Biochemist: An isoleucine in a target loop sits at the centre of this site, on the PB1 domain of rice auxin-responsive protein IAA9.

The target sequence is: ANYVKVKKEGDAIGRKVDLALHSSYDELAATLARMFPTNDHQGEKKMANDDHGDAAGPVVTYEDGDGDWMLVGDVPWDDFARSVKRLKILG

The starting minibinder, 81 residues long, is: SRLIEAFYRILRENFAFDEEDRREYYERIRREIGSDSPYVILYYQIRDVLRMNIEPEVRRMLLRLLEEARREAEAEGEPPN

The two are predicted to dock like this:
């Protein structure tokens, strides 16, 4: 198993994600959405008249093997999966 | 106490949660509810975790601990709510 710790900024309790069960950023995003559901409103989306920023989901960063924080999605998946130490969901 | 340690063991085993998180989490809930009672704080910590999308087995364990925490708080004269 290749478990990576994931924590949403501001939350005391994080989750563990088994990266071995994932082969793409889309799959990871779906997992994170289930683990950290958002409190979206239909009226809020209508008033915004543009839910592109909300539809794209939250910004997710990761700590790589050198201790640098990077944006999830900045490299091919295989490079990401080899280097990621932990994930942080910004808020 | 045995109940409090059981809760934190569940958190360590099923979530990303360490000793630094334990202190911050306790203080956050204490501040939010305005109580220094360890069992009242525990009760609200468990309620907080139960809001998450969690595995049914973990949910069942937490529900048992929630009821025990409520009883302990009531026994000390500090019912939650």
């Amino acid at each position: 198993a290749n478990y990576v710790k994931v924590k949403k900024e501001g939350d005391a309790i994080g989750r563990k994600v088994d990266l071995a069960l994932h082969s793409s950023y889309d799959e990871l995003a779906a997992t994170l959405a289930r683990m950290f559901p958002t409190n979206d409103h239909q009226g809020e989306k209508k008033m915004a008249n543009d839910d592109h920023g909300d539809a794209a989901g939250p910004v997710v960063t990761y700590e790589d093997g050198d201790g640098d924080w990077m944006l999830v999605g900045d490299v091919p998946w295989d490079d990401f999966a080899r280097s990621v130490k932990r994930l942080k969901i910004l808020g | 106490s045995r109940l409090i340690e059981a809760f934190y063991r569940i958190l360590r085993e099923n979530f990303a949660f360490d000793e630094e998180d334990r202190r911050e989490y306790y203080e956050r809930i204490r501040r939010e509810i305005g109580s220094d009672s360890p069992y009242v704080i525990l009760y609200y910590q468990i309620r907080d975790v139960l809001r998450m999308n969690i595995e049914p087995e973990v949910r069942r364990m937490l529900l048992r601990l929630l009821e025990e925490a409520r009883r302990e708080a009531e026994a000390e004269g500090e019912p939650p709510n």

How do they meet?

Structural biologist: The binder's Leu11, Phe15, Phe17, Tyr25 and Met52 surround that isoleucine, target Ile13, while binder Ala16 forms a backbone hydrogen bond with target Gly14. Every structure and effect here comes from computational prediction, not measurement.

Biochemist: Each round changes the binder and is judged against the running best. Is Phe15Ile a gain, a loss or neutral for binding?

Structural biologist: A large predicted loss. Phe15, in a loop, lies against target Ile13 and Arg15. With isoleucine the binder cannot be placed reliably, which suggests that a branched hydrocarbon is no substitute for the flat ring.

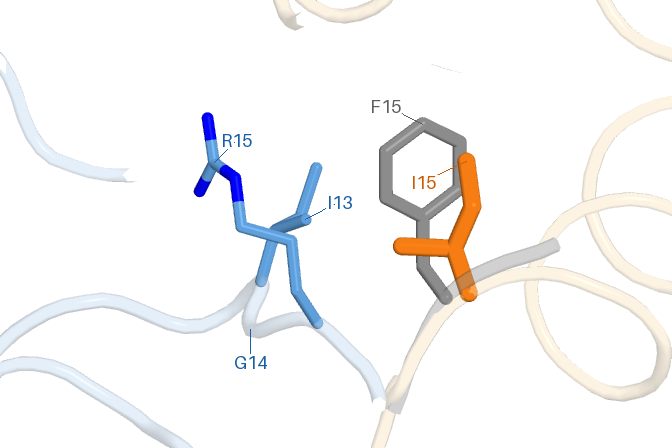
Phe15Ile, with the old side chain gray, the new one orange, and target Ile13, Gly14 and Arg15 blue. The close-ups each come from a single predicted structure, whose polar contacts are dashed; the text goes by what most predictions agree on, which may be fewer bonds.

Biochemist: Consider Tyr25Phe. Does it raise, lower or preserve binding?

Structural biologist: It raises predicted binding and becomes the running best. Without its hydroxyl, this second-helix ring keeps target Ala12 but leaves Ile13, and binder Asp18 gains a salt bridge to target Lys5. A less polar ring may suit the alanine's methyl group.

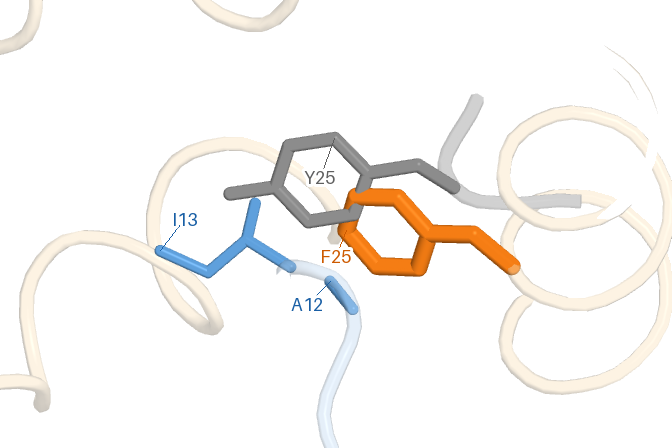
Tyr25Phe beside target Ala12 and Ile13.

Biochemist: How does Phe15Gln alter the interaction?

Structural biologist: The modelled interaction is greatly diminished. Glutamine still reaches target Ile13, but a polar amide probably covers it poorly. Binder Asn53 also loses touch with target Pro37.

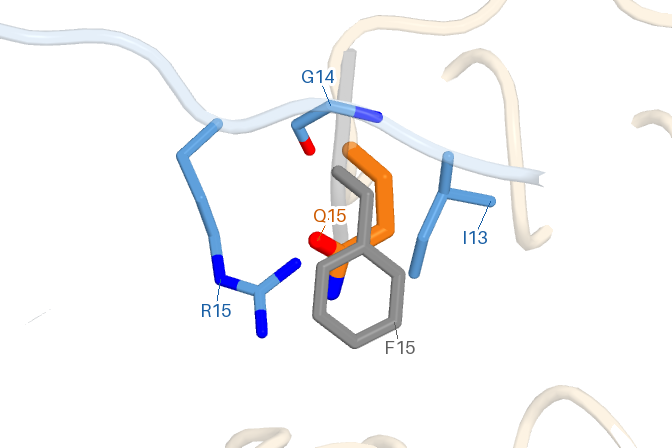
Phe15Gln beside target Ile13, Gly14 and Arg15.

Biochemist: Ala16Ile with Asn53Glu: gain, loss or neutral?

Structural biologist: A predicted loss. Ile16 adds contact with target Lys16, and Glu53 keeps the asparagine's contacts, but binder Asp18 and Asp21 lose their salt bridges to target Lys5. Neither loop change can be blamed alone.

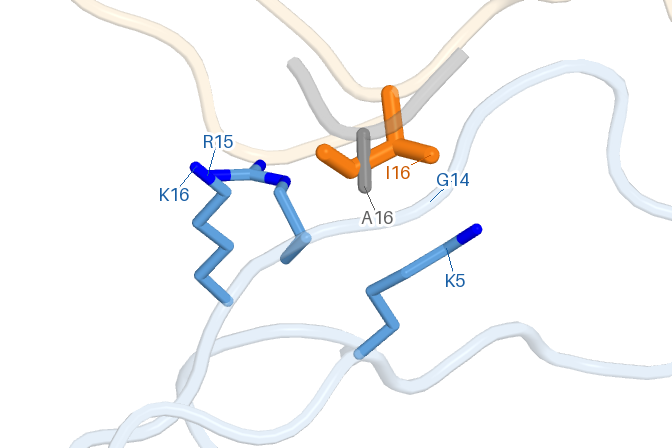
Ala16Ile beside target Lys5, Gly14, Arg15 and Lys16.

Biochemist: Does Ala16Val with Met52Gln raise, lower or preserve binding?

Structural biologist: It raises predicted binding greatly, and both changes are carried forward. Val16 keeps the backbone bond and reaches target Lys16. Where Met52 rested against target Asp11 and Ile13, Gln52 hydrogen-bonds to the target's Ile13 backbone and Arg15, and touches its Phe36. The amide seems to satisfy polar groups that methionine cannot, though this round doesn't separate the changes.

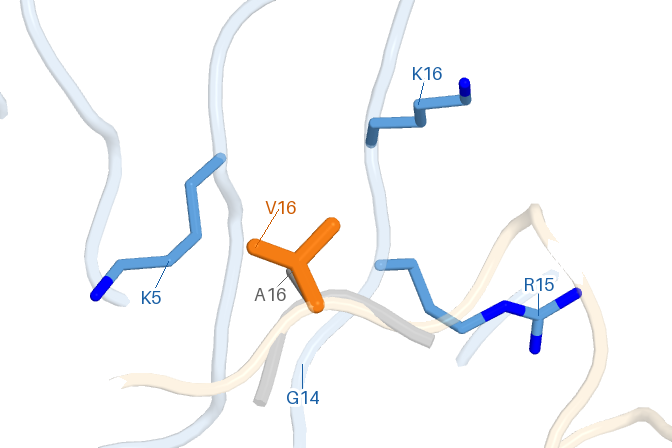
Ala16Val beside target Lys5, Gly14, Arg15 and Lys16.

Biochemist: What do Val16Tyr and Gln52Val together do to the interaction?

Structural biologist: It is diminished in the prediction. Tyr16 retains the valine's contacts, but Val52 only grazes the target, and the glutamine's hydrogen bonds disappear. That is a plausible cause, although the tyrosine's bulk may contribute.

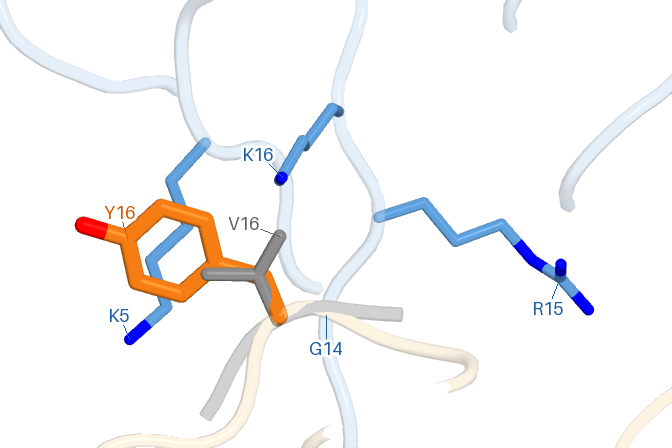
Val16Tyr beside target Lys5, Gly14, Arg15 and Lys16.

Biochemist: How would you label Arg51Tyr: gain, loss or neutral?

Structural biologist: A large computed loss. Either side chain, on the third helix, merely brushes target Pro37. Binder Gln45 loses contact with target Ala12, but the contacts don't explain so large an effect.

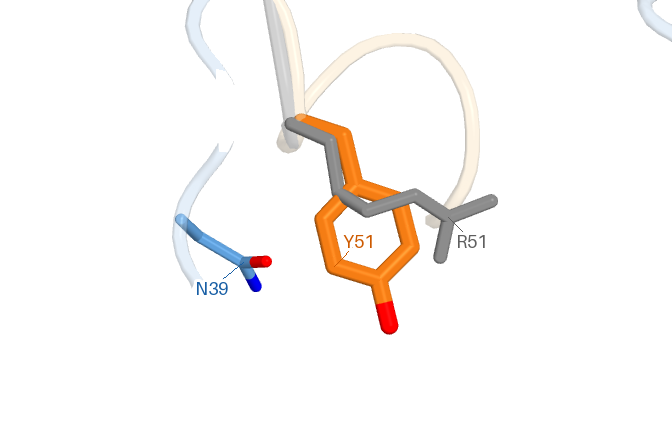
Arg51Tyr with target Asn39.

Biochemist: Consider Phe17Met. Is binding raised, lowered or preserved?

Structural biologist: Predicted binding is much lower. The loop's ring rests on target Ile13, whereas methionine hardly reaches it, and binder Phe7 loses that contact too. The rigid ring may help organize this hydrophobic cluster.

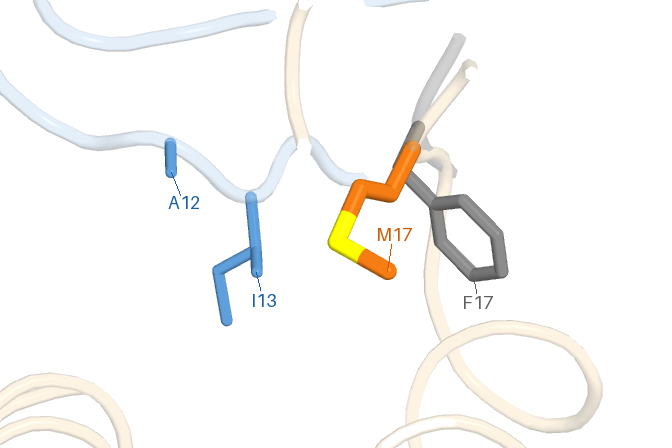
Phe17Met beside target Ala12 and Ile13.

Biochemist: How does Asp21Ser alter the interaction?

Structural biologist: The predicted interaction is enhanced, giving a new running best. Asp21, on the second helix, forms salt bridges with target Lys5 and Lys7; serine gives them up and only skims target Ala12. Meanwhile binder Gln52 gains a hydrogen bond to target Asp11, and binder Phe17 moves from target Ile13 to Ala12. Perhaps the smaller residue lets the binder settle better, outweighing salt bridges, which are often worth little in water.

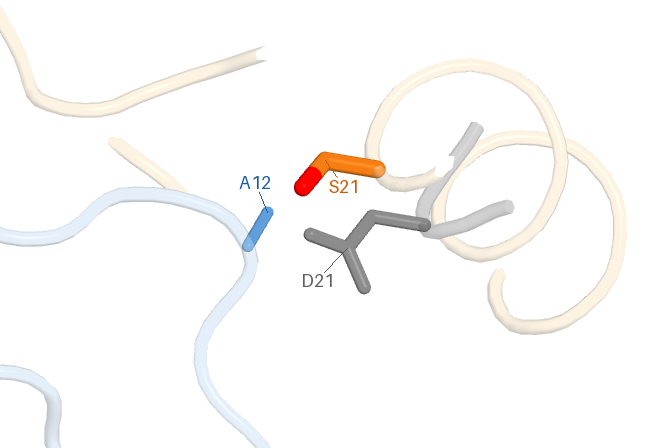
Asp21Ser near target Ala12, with the old binder laid onto the new pose.

Biochemist: Is Glu55Pro a gain, a loss or neutral?

Structural biologist: A large predicted loss. Glu55 pairs with target Arg15, while proline makes no lasting contact. Binder Gln52 also loses its bonds to target Asp11 and Ile13, so proline may distort the loop as well as remove a charge.

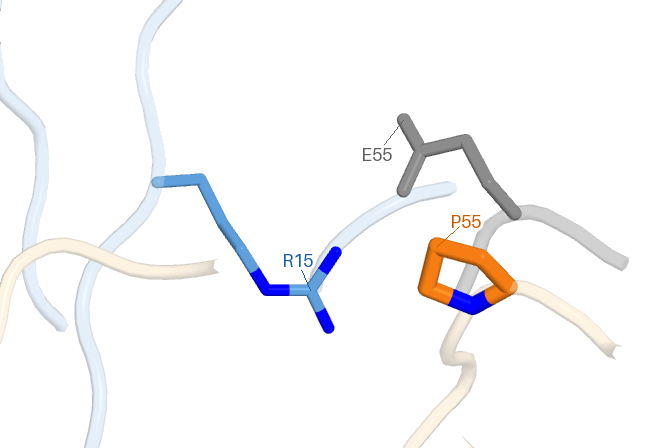
Glu55Pro with target Arg15.

Biochemist: Does Asp48Asn raise, lower or preserve binding?

Structural biologist: It lowers computed binding. Both residues, on the third helix, scarcely meet target Ala12. A negative charge is gone, but no altered contact accounts for the result.

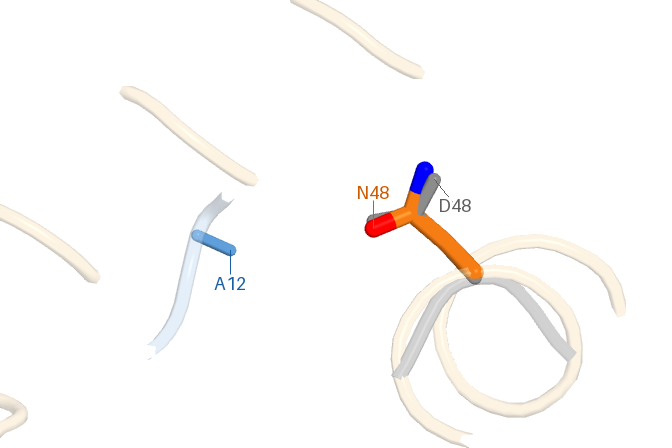
Asp48Asn near target Ala12.

Biochemist: What happens to the interaction with Leu11Ala and Phe15Ala?

Structural biologist: It is predicted to be greatly diminished, and no dependable bound arrangement emerges. Leu11, on the first helix, and Phe15 both cover target Ile13. Methyl groups presumably leave it exposed, though each change's share is unknown.

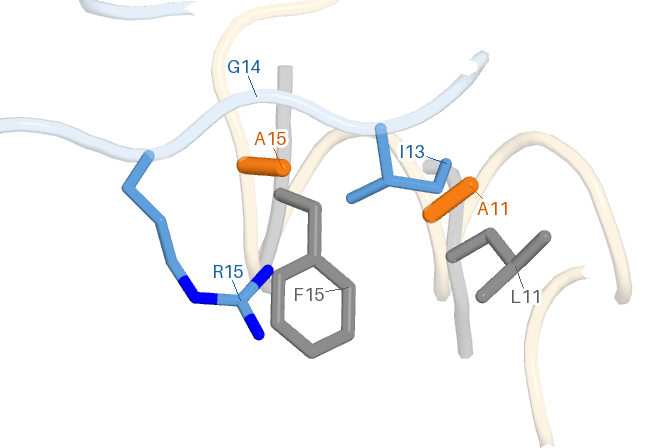
Phe15Ala and Leu11Ala with target Ile13, Gly14 and Arg15.

Biochemist: Gln52Met restores the starting residue. Gain, loss or neutral?

Structural biologist: A large modelled loss. Methionine still touches target Ile13 and Arg15, but the hydrogen bonds and the contact with target Phe36 go. Neighbouring binder Asn53 also loses its bonds to the backbone of target Arg34 and Met35. This isolates the glutamine, whose amide apparently anchors the loop.

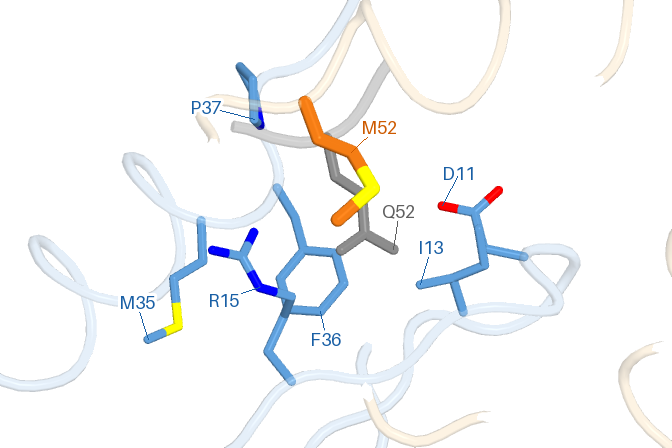
Gln52Met among target Asp11, Ile13, Arg15, Met35, Phe36 and Pro37.

Biochemist: Consider Phe17Pro. Does binding rise, fall or hold?

Structural biologist: Predicted binding falls sharply. Phe17 lies against target Ala12, and with proline the binder's placement becomes uncertain. Proline removes the ring and may strain the backbone beside binder Val16.

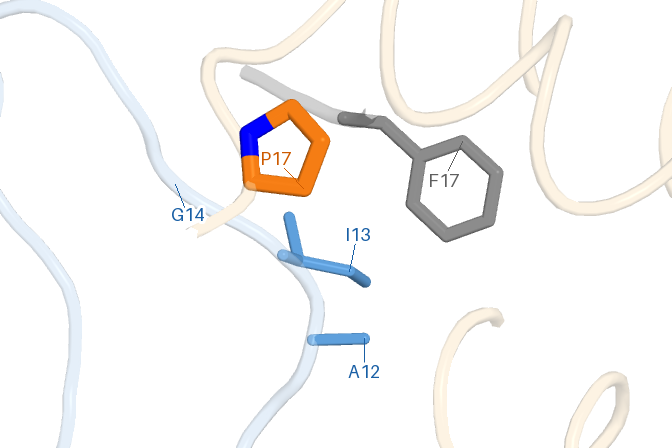
Phe17Pro with target Ala12, Ile13 and Gly14.

Biochemist: How does Phe25Tyr alter the interaction?

Structural biologist: The computed interaction is diminished. Tyrosine keeps target Ala12 and adds Ile13, but binder Gln52 loses its bond to target Asp11 and its packing against target Ile13. As in the earlier round at this position, the plain ring is preferred, possibly because the hydroxyl disturbs its neighbours.

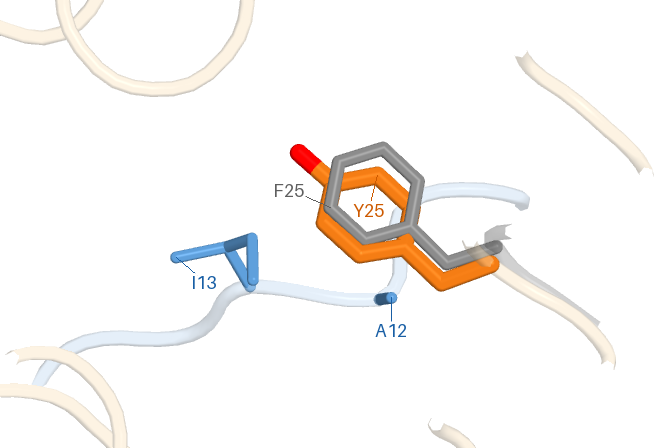
Phe25Tyr beside target Ala12 and Ile13.

Biochemist: Leu11Ala with Asn53His: gain, loss or neutral?

Structural biologist: A large predicted loss. Ala11 no longer holds target Ile13, and the binder shifts. His53 keeps the backbone bonds to target Arg15 and Met35, but loses the bond to target Arg34 and the packing against Met35 and Pro37. Either change could be responsible.

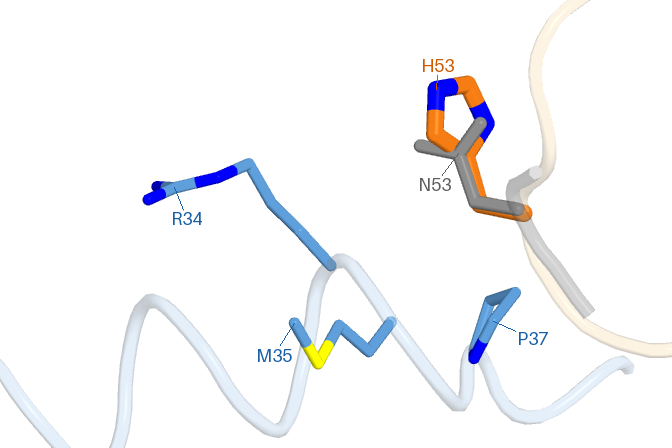
Asn53His beside target Arg34, Met35 and Pro37.

Biochemist: Does Leu11Met raise, lower or preserve binding?

Structural biologist: It greatly lowers expected binding. Methionine still meets target Ile13, but binder Phe17 and Phe25 slide from target Ala12 onto Ile13. Leucine's branched shape seems to matter beyond its hydrophobicity.

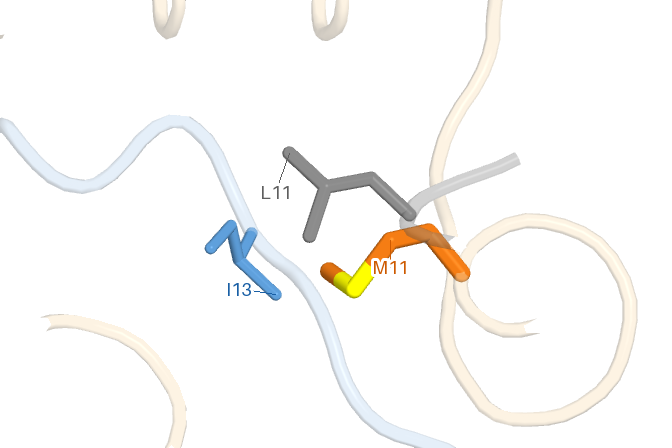
Leu11Met beside target Ile13.

Biochemist: What does Val16Ala do to the interaction?

Structural biologist: The modelled interaction is much diminished. Alanine keeps the backbone bond to target Gly14 but falls short of target Lys16, and binder Val49 loses target Ile13. So valine matters in its own right, probably by filling space along the target strand.

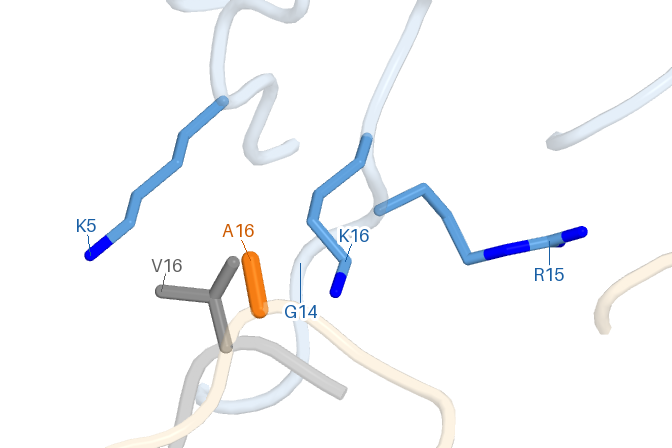
Val16Ala beside target Lys5, Gly14, Arg15 and Lys16.

Biochemist: Is Val16Ala with Gln52Met a gain, a loss or neutral?

Structural biologist: A large predicted loss. Both the contact with target Lys16 and the glutamine's hydrogen bonds vanish, consistent with each reversal alone.

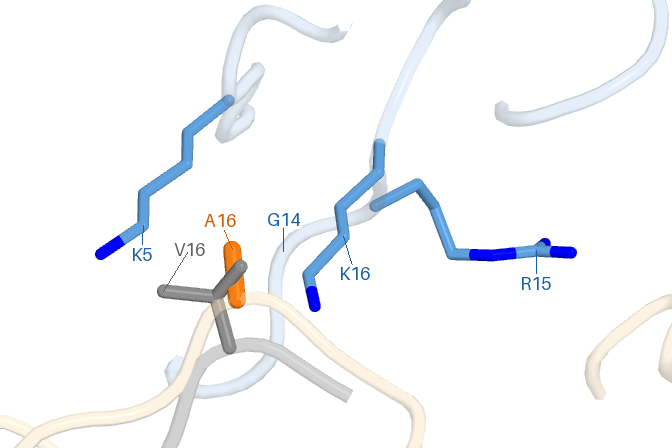
Val16Ala with target Lys5, Gly14, Arg15 and Lys16.

Biochemist: Which design comes out best overall?

Structural biologist: The one carrying Ala16Val, Asp21Ser, Tyr25Phe and Met52Gln. It is predicted to bind far better than the start, with a confidently modelled interface.

Its sequence is: SRLIEAFYRILRENFVFDEESRREFYERIRREIGSDSPYVILYYQIRDVLRQNIEPEVRRMLLRLLEEARREAEAEGEPPN

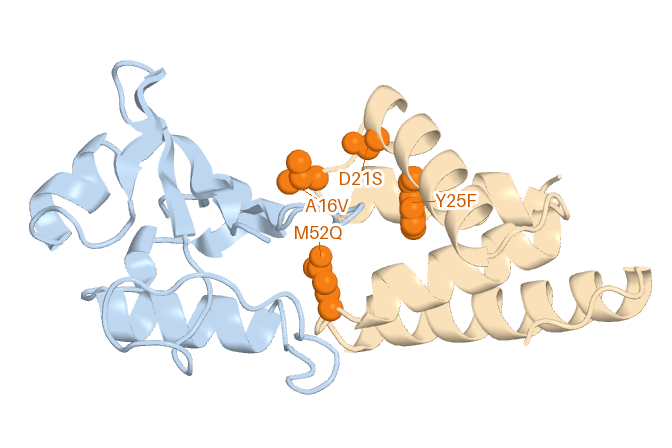
The final complex, with the target pale blue, the binder pale orange and side chains that differ from the start as orange spheres.

Biochemist: What does this target want from a binder?

Structural biologist: The predictions favor a closely fitted hydrophobic cover over target Ala12 and Ile13, made from binder Leu11, Phe15, Phe17 and Phe25. At binder position 16 they favor valine, which bonds through its backbone to target Gly14 and reaches target Lys16.

Beside that patch they favor polar partners. Binder Gln52 bonds to target Asp11, Arg15 and the Ile13 backbone, and binder Glu55 offers target Arg15 a negative charge. Binder Asn53 holds the backbone of target Arg34 and Met35, though it is never changed alone. At binder position 21, serine is preferred to aspartate despite the lost salt bridges.

In the binder, they argue against shrinking or reshaping the hydrophobic cover, against methionine at 11, 17 or 52, and against proline at 17 or 55. They also favor keeping Asp48 and Arg51, so a residue with little target contact is not necessarily free to change.